Interviewer: Which surface of the target, a DUF6630 domain-containing protein from Deinococcus, does the binder cover?

Designer: A mostly helical face near the N-terminus, along with an adjoining loop. Every structure and effect on binding here is a prediction model's presumably reasonable guess, not a measurement.

Interviewer: The target's sequence is MNSDWAALLDLLLAPLSDEDGWQVRRAFVQALETLLLDSGSLPYAPEQLRWARADALMAALTAHAEDQAIPAWWLVLQVDWKAADEVEWQAQLIAKTQGLTKPYEWQANPGDGVPEGLAAFAAWLEPQGFCYRPWLRDEDAYAGFVVPHALAEAVEVVALRVGLDG

The starting minibinder, 83 residues long, is SPEEVGRPFAHRLALMQAYMAGDLGRAEAVRQEMLALGDPEGQAETEEFAAKFRKVDVEDAQVLIDFTEEFLRKYLEDYARQQ

Folding the sequences together gives this model.
Amino acid sequence: MNSDWAALLDLLLAPLSDEDGWQVRRAFVQALETLLLDSGSLPYAPEQLRWARADALMAALTAHAEDQAIPAWWLVLQVDWKAADEVEWQAQLIAKTQGLTKPYEWQANPGDGVPEGLAAFAAWLEPQGFCYRPWLRDEDAYAGFVVPHALAEAVEVVALRVGLDG
Amino acid sequence: SPEEVGRPFAHRLALMQAYMAGDLGRAEAVRQEMLALGDPEGQAETEEFAAKFRKVDVEDAQVLIDFTEEFLRKYLEDYARQQ
Repeated sequence: MNSDWAALLDLLLAPLSDEDGWQVRRAFVQALETLLLDSGSLPYAPEQLRWARADALMAALTAHAEDQAIPAWWLVLQVDWKAADEVEWQAQLIAKTQGLTKPYEWQANPGDGVPEGLAAFAAWLEPQGFCYRPWLRDEDAYAGFVVPHALAEAVEVVALRVGLDG
Repeated sequence: SPEEVGRPFAHRLALMQAYMAGDLGRAEAVRQEMLALGDPEGQAETEEFAAKFRKVDVEDAQVLIDFTEEFLRKYLEDYARQQ
């Protein structure tokens, strides 16, 4: 179980420098300490513990530089179901973090929502050798990650093992 | 410095592992070592950590131990490579 969480981090942090990757791992441990120690009684049910770890991970994967207005990295997409206008800027940050140089723009049609924005982003990624994969089933939000095609199966397998199926 | 950032996590890991093994003598020795190194704020943080950790469910405690261990391993490996 915990080796699977470590493997997931290794795969998701692959585009970062060693120094940035270290800071993400630190942020994850600190978020876990906060969730597990300060609440004193995190839900004891296995699925609720899984959600607490997912929350700590999501917080660590979208960290921002404290002295900058622009986030230092953005490794997952997380968008409220009503907030289609947030898809483009998160996609742009993810693309930058992944080292993609092609400009990203979403040419939305009238009435397009988050699903349409995610489909457009996935289509934009495909010819560049990257894919978008949903994870974390949440009725109020969409979440997912971007990885090279070569890593997609590995990430999906490990994400399933830790209970982050999409 | 790398040692300064890592040391609190190494101490917390050793303390957690001692509690999980039921080795209260070792846990007390580690706790006293942490208190001896801390200023008043660090001493208060150590006592709070120990008190809170002992209340945490076994499965949650093991999760925290595992990720603290992983963080330290990766941190020390990365630091050693940069030297």

What happens when the binder takes Gly38Ala, in a loop, and Glu70His, in helix 4?

Designer: Neither original residue has contacts to describe, since the start cannot be placed reliably on the target. The modelled interface improves greatly, making this the current lead. His70 rests against target Ala6 and hydrogen-bonds to Asp10, while Ala38 makes no lasting contact. Removing an acid beside Asp10 may relieve repulsion, though the two mutations cannot be judged separately.

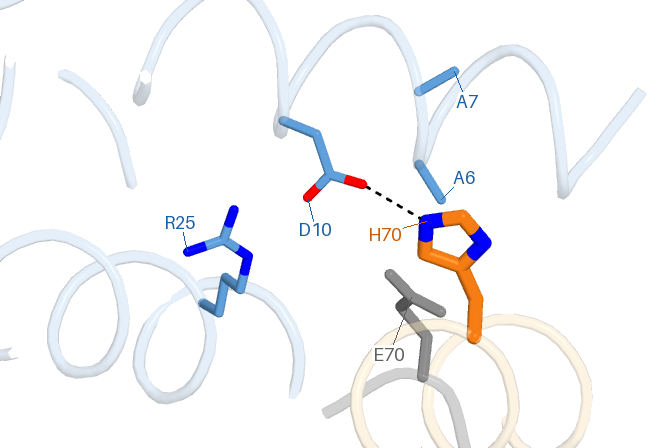
Glu70His, with the old side chain gray, the new one orange, and target Ala6, Asp10 and Arg25 blue. These views use one predicted model apiece and draw its polar contacts as dashes; some don't hold up in repeat predictions, and the text doesn't count them.

Interviewer: How about adding Phe9Leu in helix 1 and Val63Tyr in helix 4?

Designer: Phe9 touches target Trp22, Arg26 and Val29, and Val63 touches Leu36 and Leu49. The variant is predicted to bind worse and is set aside. Tyr63 adds a hydrogen bond to target Arg53, but Leu9 keeps only Val29, and binder Asp66 loses target Asn2. Those losses probably outweigh the gain.

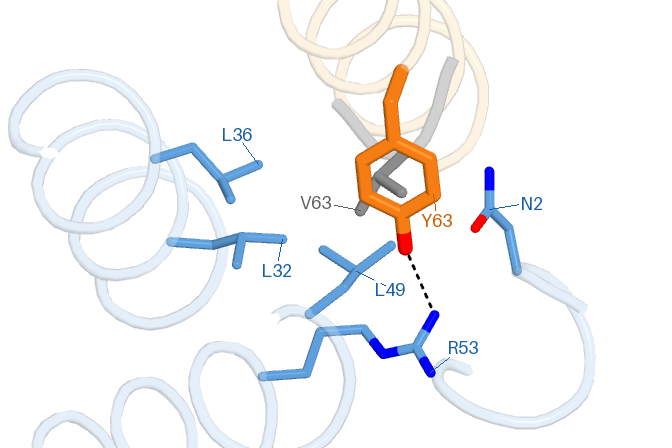
Val63Tyr with target Leu36, Leu49 and Arg53.

Interviewer: And Val5Ile with Arg12Phe, both in helix 1?

Designer: Val5 lies against target Trp22, and Arg12 forms a salt bridge with Glu33. Predicted binding is reduced, so neither is kept. Ile5 still meets Trp22, while Phe12 only grazes Glu33. The lost charge pair is a plausible cause.

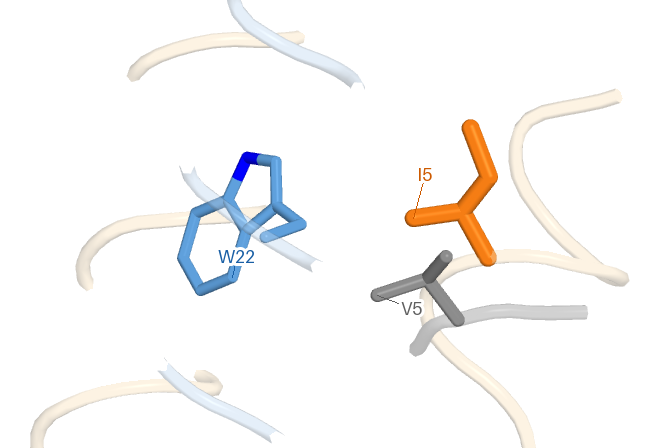
Val5Ile with target Trp22.

Interviewer: What does Asp60Lys do in helix 4?

Designer: Asp60 contacts only target Leu36. This mutation is predicted to improve binding greatly and joins the current lead. Lys60 hydrogen-bonds to target Ser39 and the backbones of Leu36, Gly40 and Leu42, and lies against Leu36 and Tyr44. Binder Lys55 and Asp57 also gain backbone hydrogen bonds to target Ser41 and Gly40, respectively. Lysine's long chain likely carries its positive tip to the loop's carbonyl oxygens, to which aspartate cannot donate hydrogen bonds.

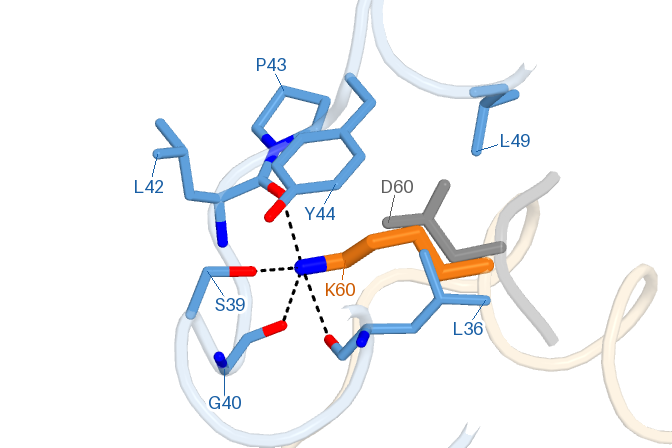
Asp60Lys with target Leu36, Ser39, Gly40, Leu42 and Tyr44.

Interviewer: What about Val63Thr and Phe71Val, in the same helix?

Designer: Val63 touches target Leu36, while Phe71 sits among Leu9, Trp22, Arg25, Phe28 and Val29. Predicted binding is essentially unchanged, and the current lead stays. Thr63 retains Leu36, and Val71 retains Trp22, Arg25 and Val29. The large ring seems dispensable, perhaps because binder Phe9 now helps cover Val29.

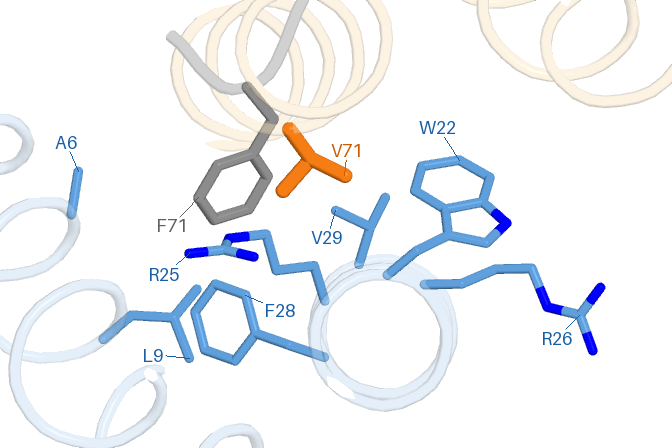
Phe71Val with target Leu9, Trp22, Arg25, Phe28 and Val29.

Interviewer: Suppose helix 4 takes Val63Pro and Lys74Glu.

Designer: Val63 meets target Leu36, and Lys74 lies against Asp10, Trp22 and the similarly charged Arg25. The modelled interface deteriorates severely, and the pair is dropped. No dependable binding arrangement remains. Proline may distort the helix, and glutamate may repel Asp10.

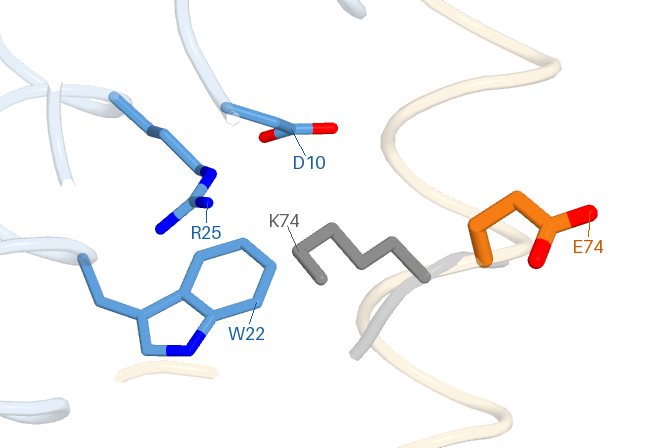
Lys74Glu, overlaid on the earlier design's pose, with target Asp10, Trp22 and Arg25.

Interviewer: The next step pairs Pro8Phe in helix 1 with Phe71Gly. How does it fare?

Designer: Pro8 has no consistent partner, whereas Phe71 occupies that target patch around Trp22 and Phe28. The variant outperforms the current lead in silico and replaces it. Phe8 covers target Arg26, Val29 and Gln30, binder Pro2 reaches Trp22, and Gly71 just brushes Arg25. The new aromatic packing may more than repay the lost ring, but neither mutation appears alone.

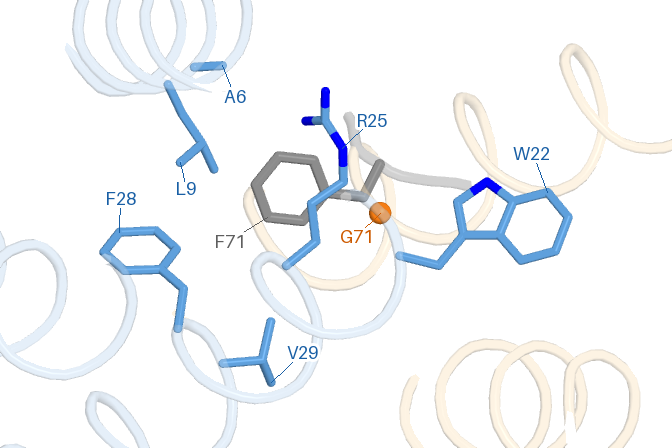
Phe71Gly with target Trp22, Arg25, Phe28 and Val29.

Interviewer: And Lys74Asp by itself?

Designer: Lys74 now rests only on target Arg25, positive beside positive. Even so, the mutation is predicted to impair binding heavily and is not kept. Asp74 holds no stable contact, and binder Phe8 loses its partners. A short acid may give up packing while facing the nearby target Asp10, which would also fit the glutamate variant.

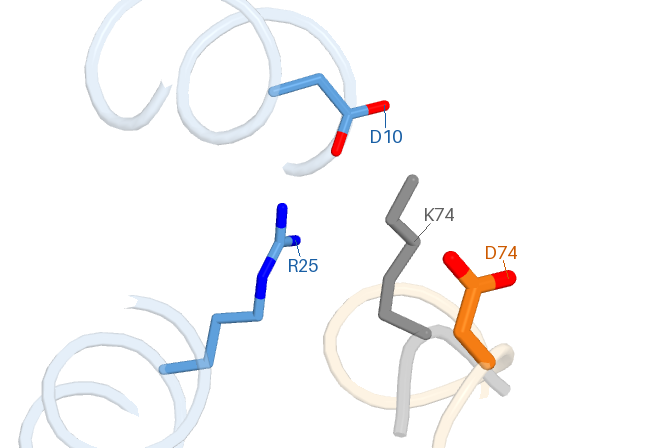
Lys74Asp with target Asp10 and Arg25.

Interviewer: What about Pro2Val, at the start of helix 1?

Designer: Pro2 leans on target Trp22. Predicted binding holds level, so proline stays. Valine makes the same contact, suggesting that it does not require proline's ring.

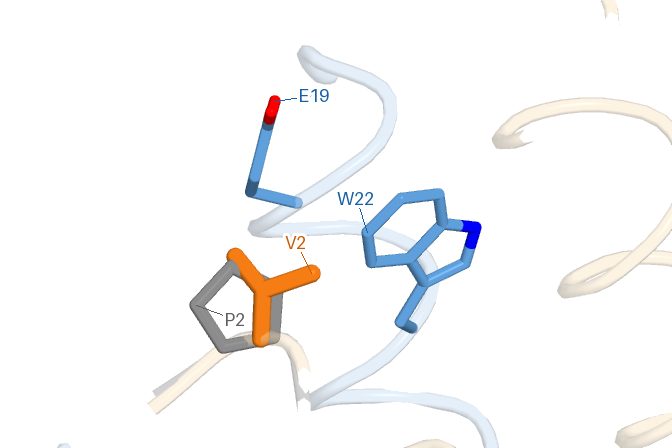
Pro2Val with target Glu19 and Trp22.

Interviewer: How do Lys60Phe and Phe67Tyr fare in helix 4?

Designer: Lys60 bonds to the target loop, and Phe67 nestles among target Asn2, Trp5, Ala6, Phe28, Leu32 and Arg53. This design is predicted to bind far worse and is discarded. Its placement becomes uncertain. Phenylalanine cannot supply lysine's hydrogen bonds, and tyrosine's hydroxyl may fit poorly in a largely nonpolar pocket; either could be responsible.

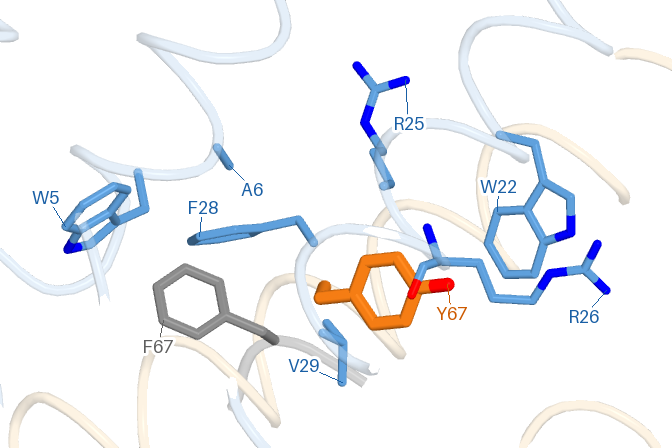
Phe67Tyr with target Trp5, Ala6 and Phe28.

Interviewer: Then Val56Leu in a loop, with Gln82Asn at the end of helix 4?

Designer: Val56 touches target Leu37, and Gln82 hydrogen-bonds to Asp18 and Glu19. The variant roughly matches the current lead in silico without replacing it. Leu56 keeps Leu37 and Asn82 keeps Asp18, so these similar side chains apparently preserve enough.

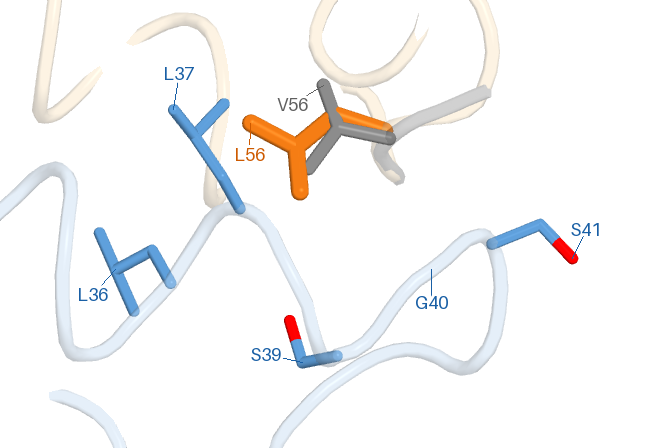
Val56Leu with target Leu37, Gly40 and Ser41.

Interviewer: What follows from Lys60Leu with Asp66Pro?

Designer: Lys60 holds the target loop, while Asp66, further along helix 4, hydrogen-bonds to target Asn2. Predicted binding is sharply reduced, and neither is retained. Leu60 meets target Leu35, Leu36 and Leu49, and Pro66 skims Met1 and Ser3. Binder Lys52 also loses its salt bridge to target Asp38. Nonpolar packing probably cannot replace the loop bonds, though proline may also strain the helix.

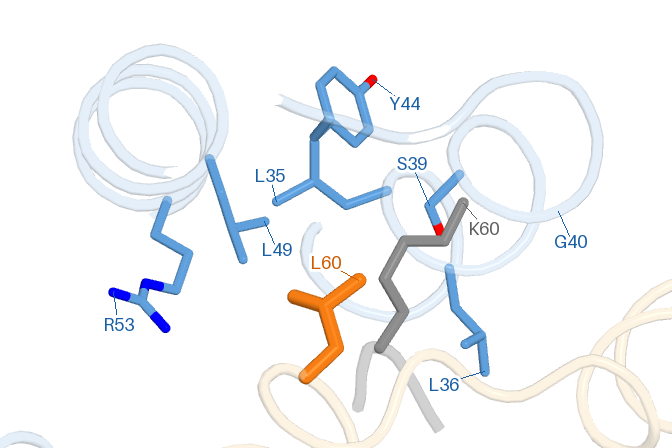
Lys60Leu with target Leu35, Leu36, Tyr44 and Leu49.

Interviewer: And Phe49Tyr in helix 3 with Leu64Lys in helix 4?

Designer: Both original residues contact target Glu33 and Leu37, and Leu64 also reaches Leu32 and Leu36. The pair underperforms badly in silico, leaving the current lead in place. No trustworthy pose emerges. Burying a charge among leucines is the likelier problem, although the added hydroxyl may contribute.

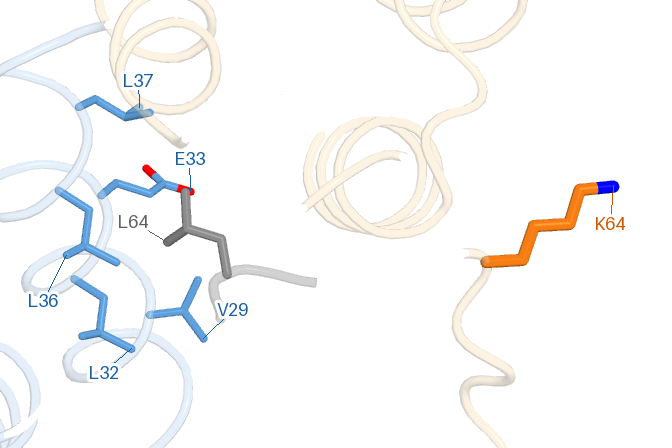
Leu64Lys, overlaid on the earlier design's pose, with target Leu32, Glu33, Leu36 and Leu37.

Interviewer: What happens with Pro2Arg and Val56Ala?

Designer: Pro2 sits on target Trp22, and Val56 on Leu37. Predicted binding is about the same, and neither is adopted. Arg2 still meets Trp22, while Ala56 makes only glancing contact with Leu37, Gly40 and Ser41. Both positions appear tolerant.

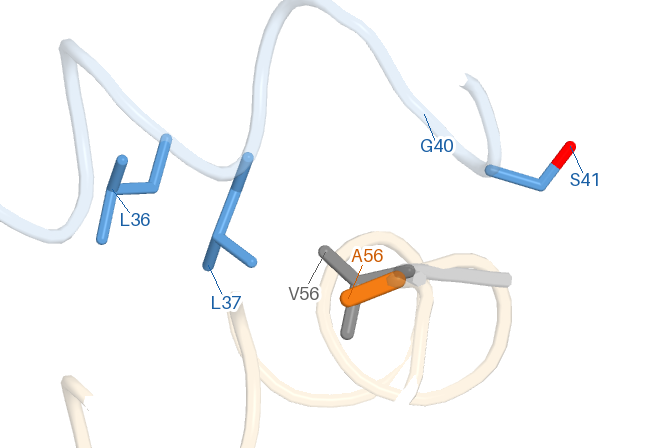
Val56Ala with target Leu37, Gly40 and Ser41.

Interviewer: And Arg12His with Gln82Arg?

Designer: Arg12 pairs with target Glu33, and Gln82 bonds to Asp18 and Glu19. The modelled interface is about as good as before, so the current lead stands. His12 hydrogen-bonds to Glu33, perhaps substituting for the salt bridge as phenylalanine cannot. Arg82 scarcely reaches Asp18 and Trp22.

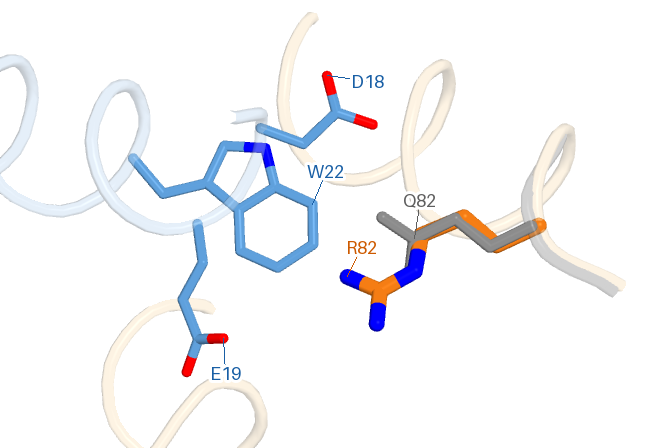
Gln82Arg with target Asp18, Glu19 and Trp22.

Interviewer: Which design comes out best overall?

Designer: The one carrying Pro8Phe, Gly38Ala, Asp60Lys, Glu70His and Phe71Gly, which is predicted to bind far better than the start. Its sequence is SPEEVGRFFAHRLALMQAYMAGDLGRAEAVRQEMLALADPEGQAETEEFAAKFRKVDVEKAQVLIDFTEHGLRKYLEDYARQQ

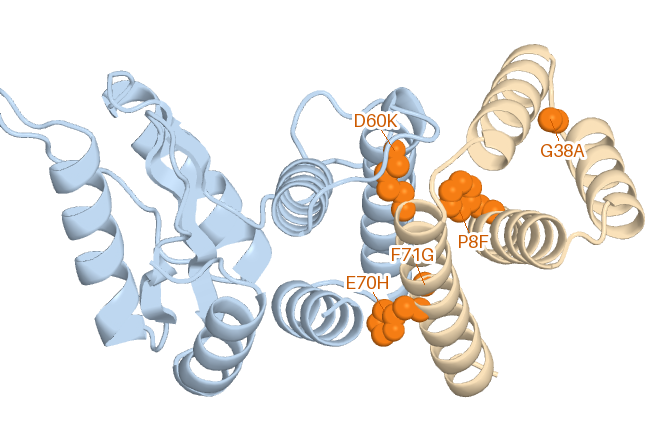
The final complex, with the target pale blue, the binder pale orange and side chains that differ from the start as orange spheres.

Interviewer: So what does this target want from a binder?

Designer: The predictions most clearly favor lysine at binder position 60, bonding to the target loop, and lysine over an acid at 74. With less certainty, since the evidence comes from paired mutations, they favor nonpolar Phe49 and Leu64 on the target's leucine patch, Phe67 in its pocket, and Phe8 and Phe9 near target Arg26. They also favor histidine at 70 facing target Asp10, and a hydrogen-bond donor at 12 facing Glu33. Binder positions 2, 56 and 82 look permissive, and 71 can be small. They argue against nonpolar residues at 60, acids at 60 or 74, and probably a charge at 64 or prolines within helix 4.